Designing a nanobody against a YncE family protein

The binder covers a largely hydrophobic patch of strands and neighbouring loops on a YncE family protein from Pseudonocardiaceae. Every structure and outcome described here is computed rather than measured.

Target sequence: MVDVRKNSLTVYDVPRRQRLAEMPAGDGTTHVIAGSRGRLLVADTEGDAITIFGLDPEPRMLDRLSLPGSPYGISYDDARDRLWVTLTATNEVVAIDFSGAAPRVAIRLPTIRQPNTVAVNSATGRIFVASPNEGALQLIDP

Starting nanobody: QVQLQESGGGLVQAGGSLRLSCAASGSIYSGDLMGWYRQAPGKQREFVAISVGGYTVDAGSVKGRFTISRDNAKNTVYLQMNSLEPEDTAVYYCNVLKDFTNYWGQGTQVTVSA

Predicted complex (target, then binder):
Amino acid sequence: MVDVRKNSLTVYDVPRRQRLAEMPAGDGTTHVIAGSRGRLLVADTEGDAITIFGLDPEPRMLDRLSLPGSPYGISYDDARDRLWVTLTATNEVVAIDFSGAAPRVAIRLPTIRQPNTVAVNSATGRIFVASPNEGALQLIDP
Amino acid sequence: QVQLQESGGGLVQAGGSLRLSCAASGSIYSGDLMGWYRQAPGKQREFVAISVGGYTVDAGSVKGRFTISRDNAKNTVYLQMNSLEPEDTAVYYCNVLKDFTNYWGQGTQVTVSA
């Protein structure tokens, strides 16, 4: 039995303002986010992809964006409609732009070693990339 | 090519518990979505809980009361339903999303009496 209770997320009925439907893993890193427009965004680390699902009225895979480099931590910038993703195998952080018809990588930056976690301040667009096991934190104004 | 069989539904009094099970035939991997949807009479089918890639996602209406779990070795997904309310009365459907295709079970009835 796989114990999935540590990585649990709840999606609320008011999706337009509820990007709070994110749940950190046991190490504090977010891998699943309820994005704007009722979409679920999942970092598929083993599959080297970001998978985008719709859940209502039935599950649908809306897109699967190939993203080599072991995507791991994610954070969503509602103001700019973009997803920040850490790539732990290549020590990069990328932004995927969701404002167009299809998601696309718009920004790709080198970052600290073993970047586990990314967070974005939607008011400013500043991102924070952390590797707690390496004791490192980087601030980036993209 | 995936077939699903639900079990564990039934009649229960409010405040009670039930555990639903769903076994899938065929090749299912952890990145395939497995989960539960429900449909009450006269209402649209609605999301309850899913498991994908080692993560779970629950609807807000069932948070804290229902727990999804998954045994990938047995291709089986479970729904532990606690603190049941009459509003939980519905047919519960098991679902797998594999290769852009949805597979559905035949459903198991859950009835919660006051």

Numbering runs sequentially along each chain, without an antibody scheme. Initially, the binder's CDR2 lies against target H31, V32 and L40, while CDR1, CDR3 and framework residues gather around target F53 and the loop from L55 to P59. Each variant is built on the baseline, the best design so far, and replacements always refer to binder positions.

Variant 1. Do T to N at position 56 and V to L at position 57 gain affinity? Both lie in CDR2, where T56 has no steady contact and V57 rests on target L40. Result: No, predicted affinity is essentially unchanged, and the baseline stays. The binder shifts, N56 finds no partner, and the longer leucine only grazes target L40 and L55.

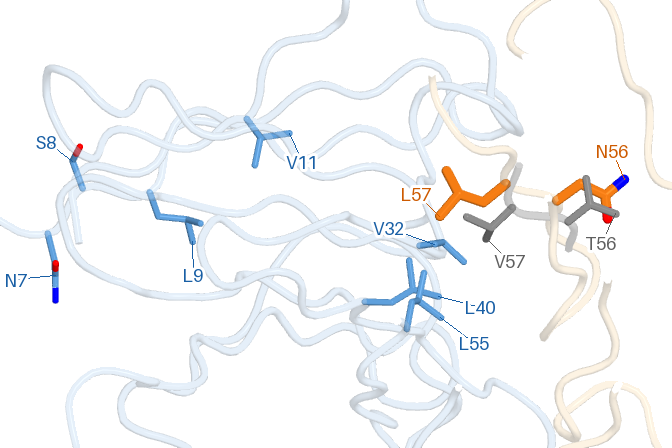
V to L at 57 and T to N at 56 near target V32, L40 and L55, with old side chains gray, new ones orange and target residues blue. Each close-up shows one of several predicted models, with close polar atoms joined by dashes; the text goes by what most predictions agree on, which may be fewer bonds.

Variant 2. What's the verdict on Y to K at position 55 and N to L at position 102? Y55 lies against target H31 and V32, while N102, in CDR3, touches target P59 and hydrogen-bonds to its backbone. Result: Neutral, with similar predicted binding, so neither is kept. In a shifted pose, lysine reaches the same partners as tyrosine, probably using its hydrocarbon stem. Leucine loses the hydrogen bond but touches target E58 and P59.

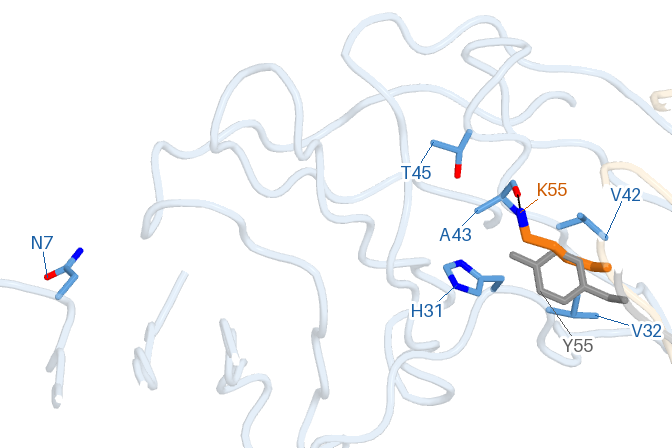
Y to K at 55 beside target H31 and V32.

Variant 3. Do L to W at position 33, Y to F at position 55 and V to Y at position 57 improve binding, or are they a liability? L33, in CDR1, touches target F53 and P59; Y55 touches target H31 and V32, and V57 target L40. Result: They improve predicted binding, and all three enter the baseline. The binder repositions: W33 adds target L40, F55 covers target V32, I33 and L40, and Y57 spans target A34, L40 and L55. The framework gains a backbone hydrogen bond to target D56, although binder V52 and L97 lose some contacts. Broad rings plausibly bury more of the hydrophobic strands, but no single replacement can take the credit.

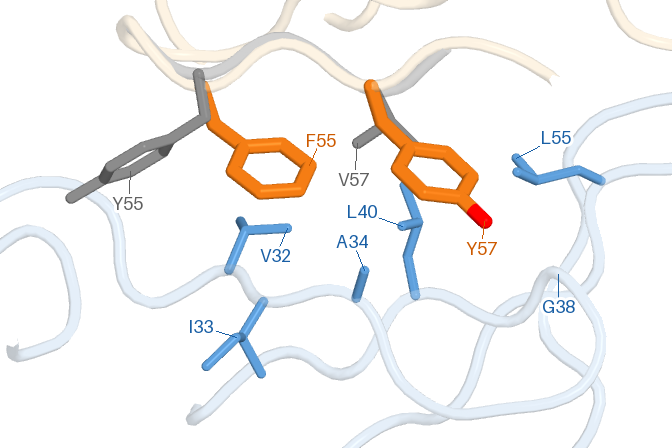
Y to F at 55 and V to Y at 57 near target V32, I33, A34 and L40, with the old binder laid onto the new pose.

Variant 4. Do F to L at position 55 and Y to L at position 57 raise affinity? The two rings cover target V32, I33, A34, L40 and L55. Result: No, they sharply reduce predicted affinity, and the baseline stands. The pose moves, leaving position 55 with only target V32 and position 57 brushing target L55. CDR1 picks up target E46 and G47, but W33 loses target L40. Two leucines are probably too small to cover this patch.

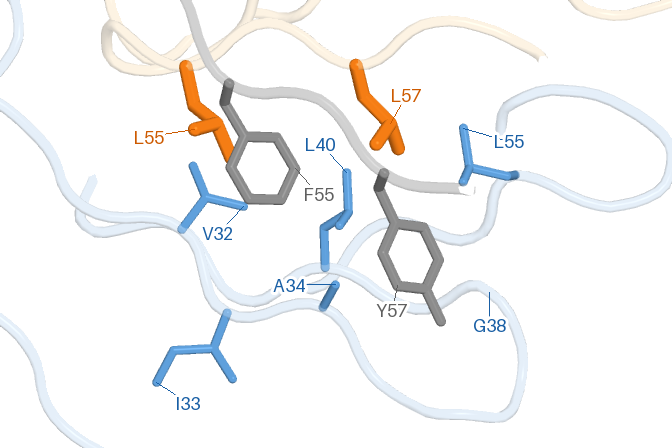
F to L at 55 and Y to L at 57 near target V32, L40 and L55.

Variant 5. What's the verdict on Y to N at position 57, N to D at position 95 and F to T at position 100? Y57 covers target A34, L40 and L55; in CDR3, N95 touches target P59 and F100 target M61. Result: Unfavourable, with far weaker predicted binding, and none is kept. No reliable pose emerges. Losing two rings and adding a charge near target E58 could each contribute.

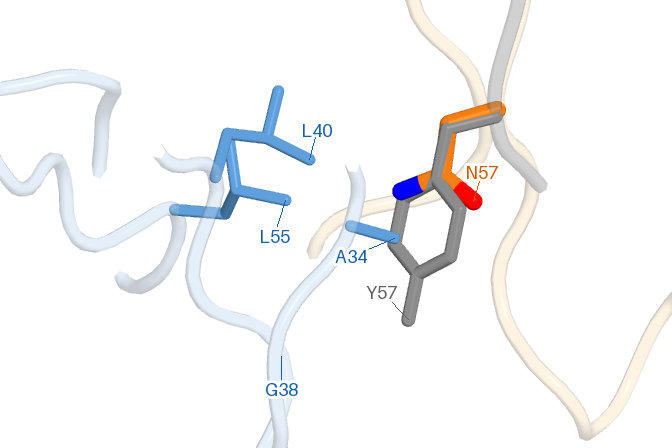
Y to N at 57 near target A34, L40 and L55, with the variant laid onto the baseline pose.

Variant 6. Do F to P at position 55, Y to Q at position 57 and L to V at position 97 help or hinder? The rings cover the patch around target L40, and L97, in CDR3, meets target F53 and P59. Result: They are a severe predicted liability and are dropped. The binder cannot be placed with confidence. All three offer less hydrophobic surface, and proline may also distort CDR2.

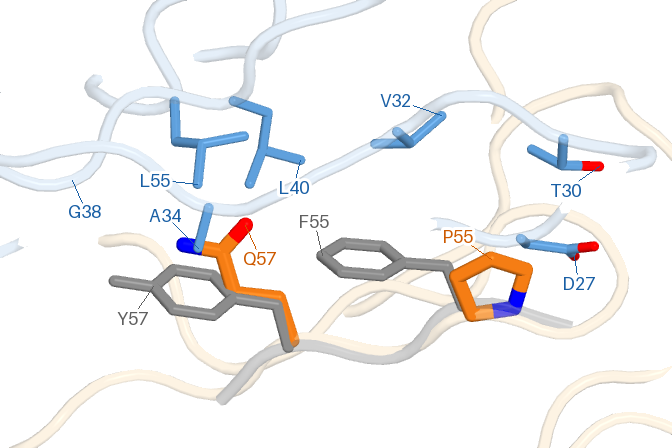
Y to Q at 57 and F to P at 55 near target V32, A34 and L40, with the variant laid onto the baseline pose.

Variant 7. Is there an affinity gain from W to Y at position 33 and N to W at position 95? W33 bridges target L40, F53 and P59, and N95 also touches that proline. Result: No, predicted affinity falls steeply, so the baseline holds. The binder shifts, and Y33 merely skims target V32, V42 and F53. W95 touches target P59, but binder L97 no longer does, suggesting that the added bulk crowds its neighbours.

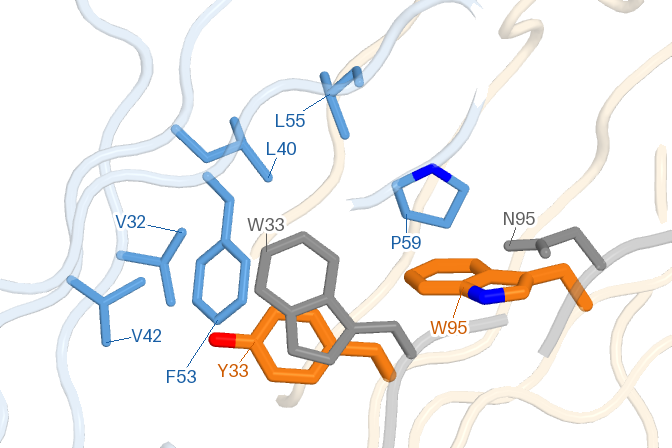
W to Y at 33 and N to W at 95 near target L40, F53 and P59.

Variant 8. How should we judge F to M at position 55, N to I at position 95 and F to R at position 100? F55 touches target V32, I33 and L40, N95 target P59, and F100 target M61. Result: Neutral; predicted binding is about the same, and the baseline stays. M55 retains target V32 and L40, I95 retains target P59, and R100 has no steady partner. Flexible, nonpolar methionine seems a workable substitute, though a new hydrogen bond from binder N102 to target E58 may offset losses.

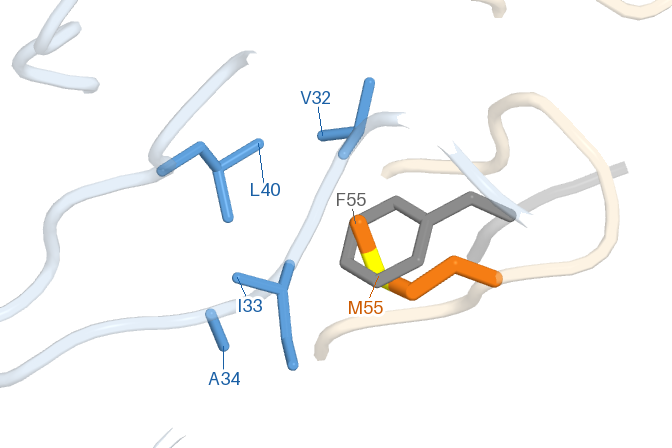
F to M at 55 beside target V32, I33 and L40.

Variant 9. Do Y to G at position 57 and F to Y at position 100 improve binding, or are they a liability? Y57 lies on target A34, L40 and L55, and F100 on target M61. Result: They are a large predicted liability, and neither is kept. In an altered pose, G57 hardly reaches target E22 and M23, and both W33 and F55 leave target L40. Y100 keeps target M61 and hydrogen-bonds to target D63 and the R64 backbone, which apparently cannot repay the lost hydrophobic packing.

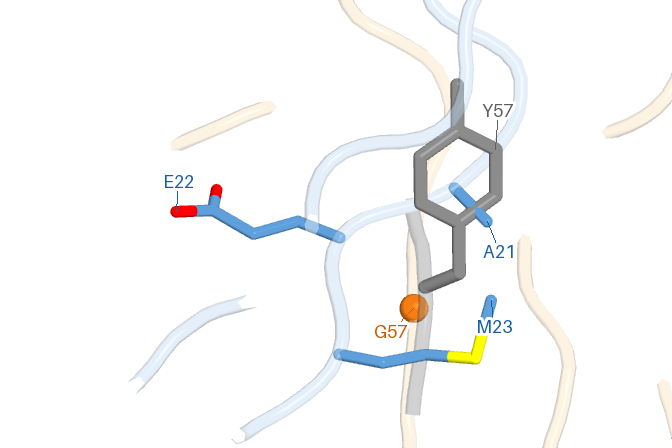
Y to G at 57 near target E22 and M23, with the old binder laid onto the new pose.

Variant 10. Do L to F at position 97, F to L at position 100 and N to F at position 102 gain affinity? L97 touches target F53 and P59, F100 target M61, and N102 target E58 and the P59 backbone. Result: No, they reduce predicted affinity and are discarded. The pose changes, positions 97 and 100 disengage, and F102 takes over target F53 and P59 without the hydrogen bond. Binder W33 and N95 lose that proline, so the fit around it is probably disturbed.

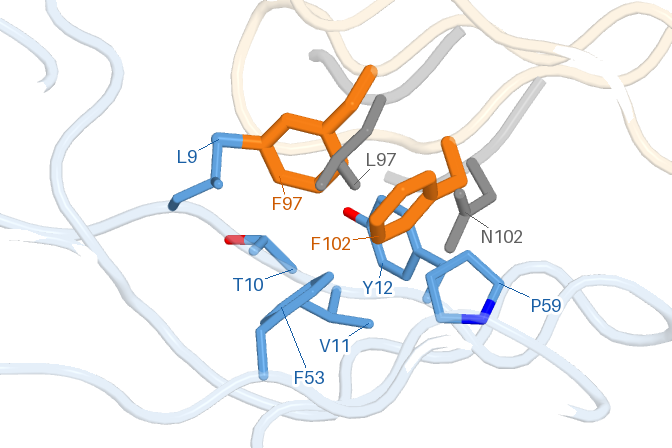
N to F at 102 and L to F at 97 near target F53 and P59, with the old binder laid onto the new pose.

Variant 11. What's the verdict on G to D at position 54 and D to E at position 99? Neither G54, in CDR2, nor D99, in CDR3, touches the target consistently. Result: Favourable: predicted binding improves, and both join the baseline. Neither new residue makes steady contact, so the contacts do not explain the gain.

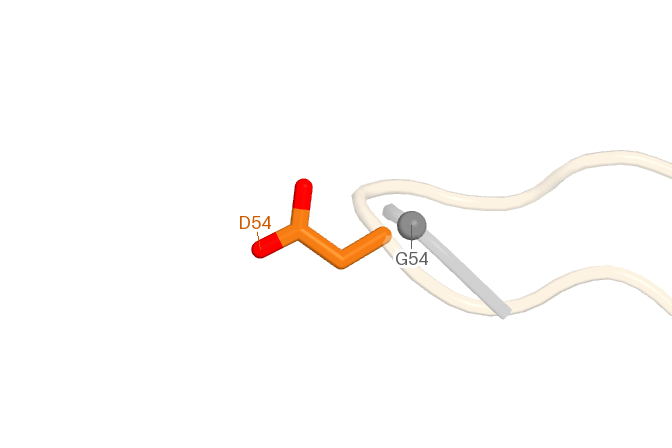
G to D at 54, with no target residue close enough to draw.

Variant 12. Are F to Y at position 55 and F to Y at position 100 an asset or a liability? F55 sits on target V32, I33 and L40, and F100 now touches target F53 and M61. Result: A major liability in the prediction, leaving the baseline in place. No trustworthy pose is found. Burying a hydroxyl without a partner could be costly, but the starting design accommodates Y55 in a different pose, and either replacement could be responsible.

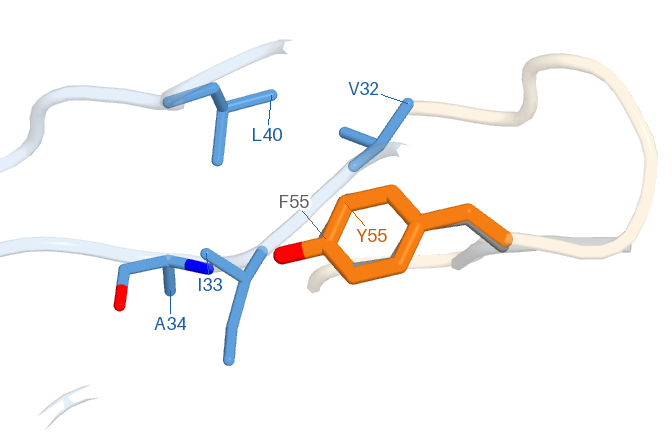
F to Y at 55 near target V32, I33 and L40, with the variant laid onto the baseline pose.

Variant 13. Does affinity rise with G to A at position 31, D to L at position 58 and K to N at position 98? These residues, one in each CDR, have no steady target partners. Result: No, predicted affinity barely changes, and none is adopted. The new side chains also stay clear of the target, which probably explains the tolerance.

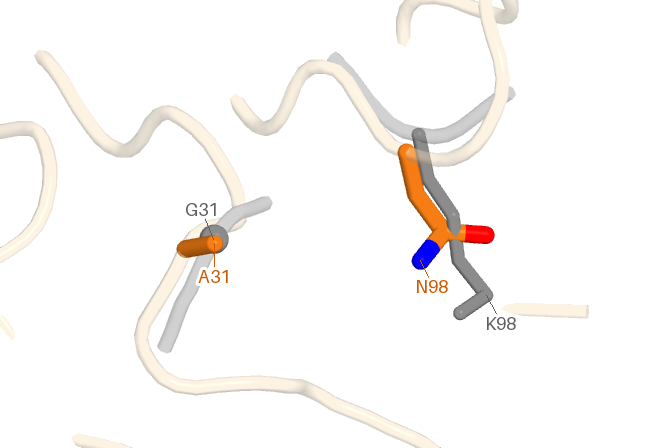
G to A at 31 and K to N at 98, with no target residue close enough to draw.

Variant 14. What's the verdict on W to F at position 33, F to L at position 55 and N to Y at position 102? W33 spans target L40, F53 and P59; F55 covers target V32, I33 and L40; N102 meets target E58 and the P59 backbone. Result: Unfavourable, with weaker predicted binding, so the baseline stays. Leucine keeps its partners, and Y102 retains the hydrogen bond while adding target R60. F33 loses target P59, hinting that tryptophan's reach matters.

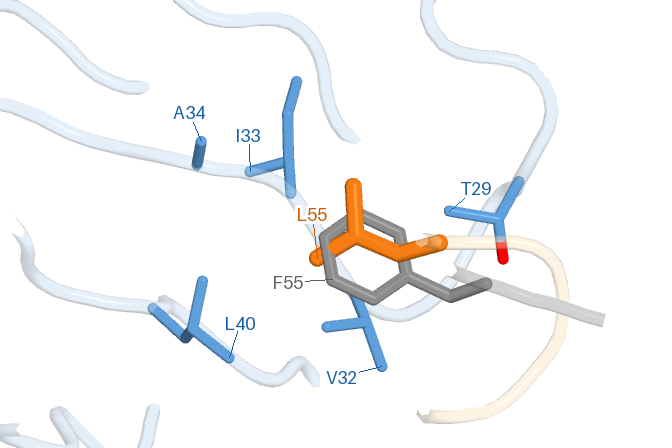
F to L at 55 beside target V32, I33 and L40.

Variant 15. Do F to I at position 55, Y to F at position 57 and N to S at position 95 help or hurt? The rings flank target L40, and N95 touches target P59. Result: They badly hurt predicted binding and are dropped. I55 leaves its patch for target A21, F57 covers target V32, A34 and L40 but loses target L55, and S95 disengages. A ring at 57 apparently cannot preserve the fit alone.

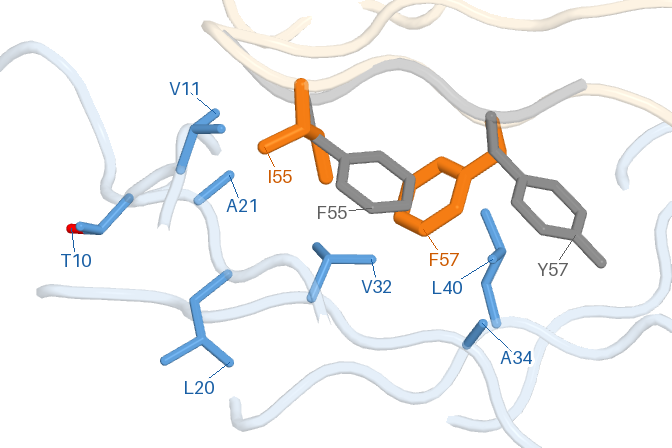
Y to F at 57 and F to I at 55 near target A21, V32, A34 and L40, with the old binder laid onto the new pose.

Variant 16. Do L to I at position 97 and N to Y at position 102 gain affinity? L97 rests on target F53 and P59, and N102 on target E58, with a hydrogen bond to the P59 backbone. Result: No, predicted affinity drops greatly, and the baseline holds. The binder moves, and both residues keep target P59, but I97 loses target F53 and Y102 loses target E58. Branching near the backbone may fit poorly at 97, though tyrosine could share the blame.

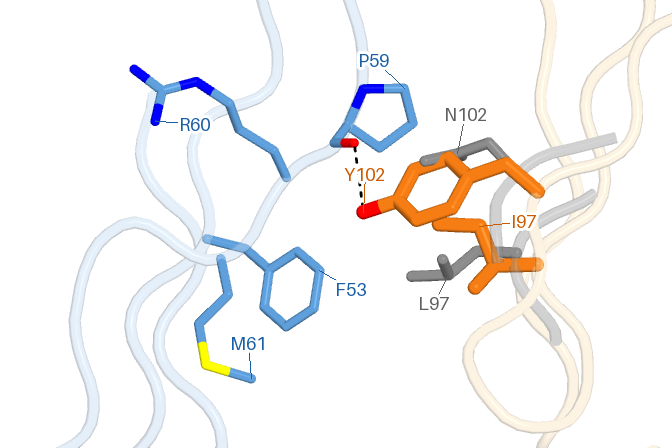
N to Y at 102 and L to I at 97 near target F53 and P59, with the old binder laid onto the new pose.

Variant 17. What's the verdict on N to I at position 95 and L to Y at position 97? Both old residues touch target P59, and L97 also reaches target F53. Result: Neutral, with predicted binding about level, so neither is kept. Both new residues preserve these contacts, suggesting some freedom of shape while the same surface stays covered.

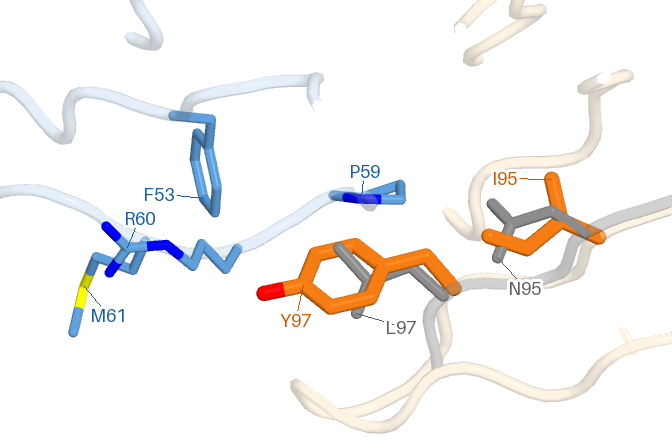
L to Y at 97 and N to I at 95 near target F53 and P59.

The best design is variant 11, predicted to bind far better than the start, with a confidently modelled interface. It carries W33, D54, F55, Y57 and E99.

Final nanobody: QVQLQESGGGLVQAGGSLRLSCAASGSIYSGDWMGWYRQAPGKQREFVAISVGDFTYDAGSVKGRFTISRDNAKNTVYLQMNSLEPEDTAVYYCNVLKEFTNYWGQGTQVTVSA

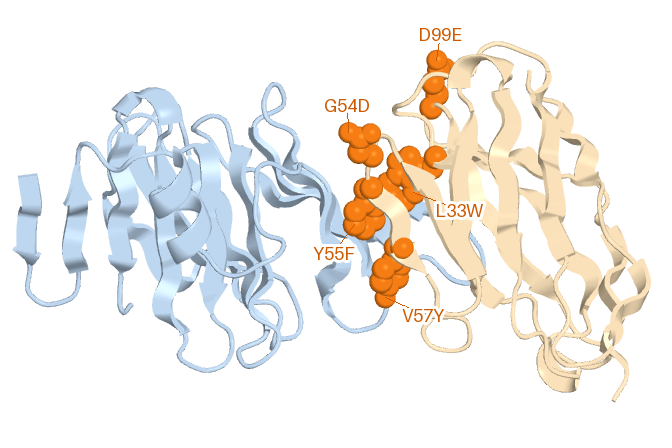
The final complex, with the target pale blue, the binder pale orange and side chains that differ from the start as orange spheres.

What does this target want? The predictions favour broad hydrophobic side chains around target L40: tryptophan at binder position 33 reaching across to target F53 and P59, phenylalanine or perhaps methionine at 55 over target V32 and I33, and tyrosine at 57 over target A34 and L55. Around target P59, they favour asparagine or isoleucine at 95, leucine or tyrosine at 97, and asparagine at 102 to hydrogen-bond to the backbone. Framework Y37, F47 and W104, never varied, grip the same loop. Binder F100 covers target F53 and M61 but appears less essential, and D54 with E99 is favoured for unexplained reasons.

The predictions argue against shrinking the rings at 33 and 57, placing tryptophan at 95, using valine or isoleucine at 97, and putting tyrosine at 100 or a ring at 102. Because every variant combines replacements, each of these cautions remains an inference.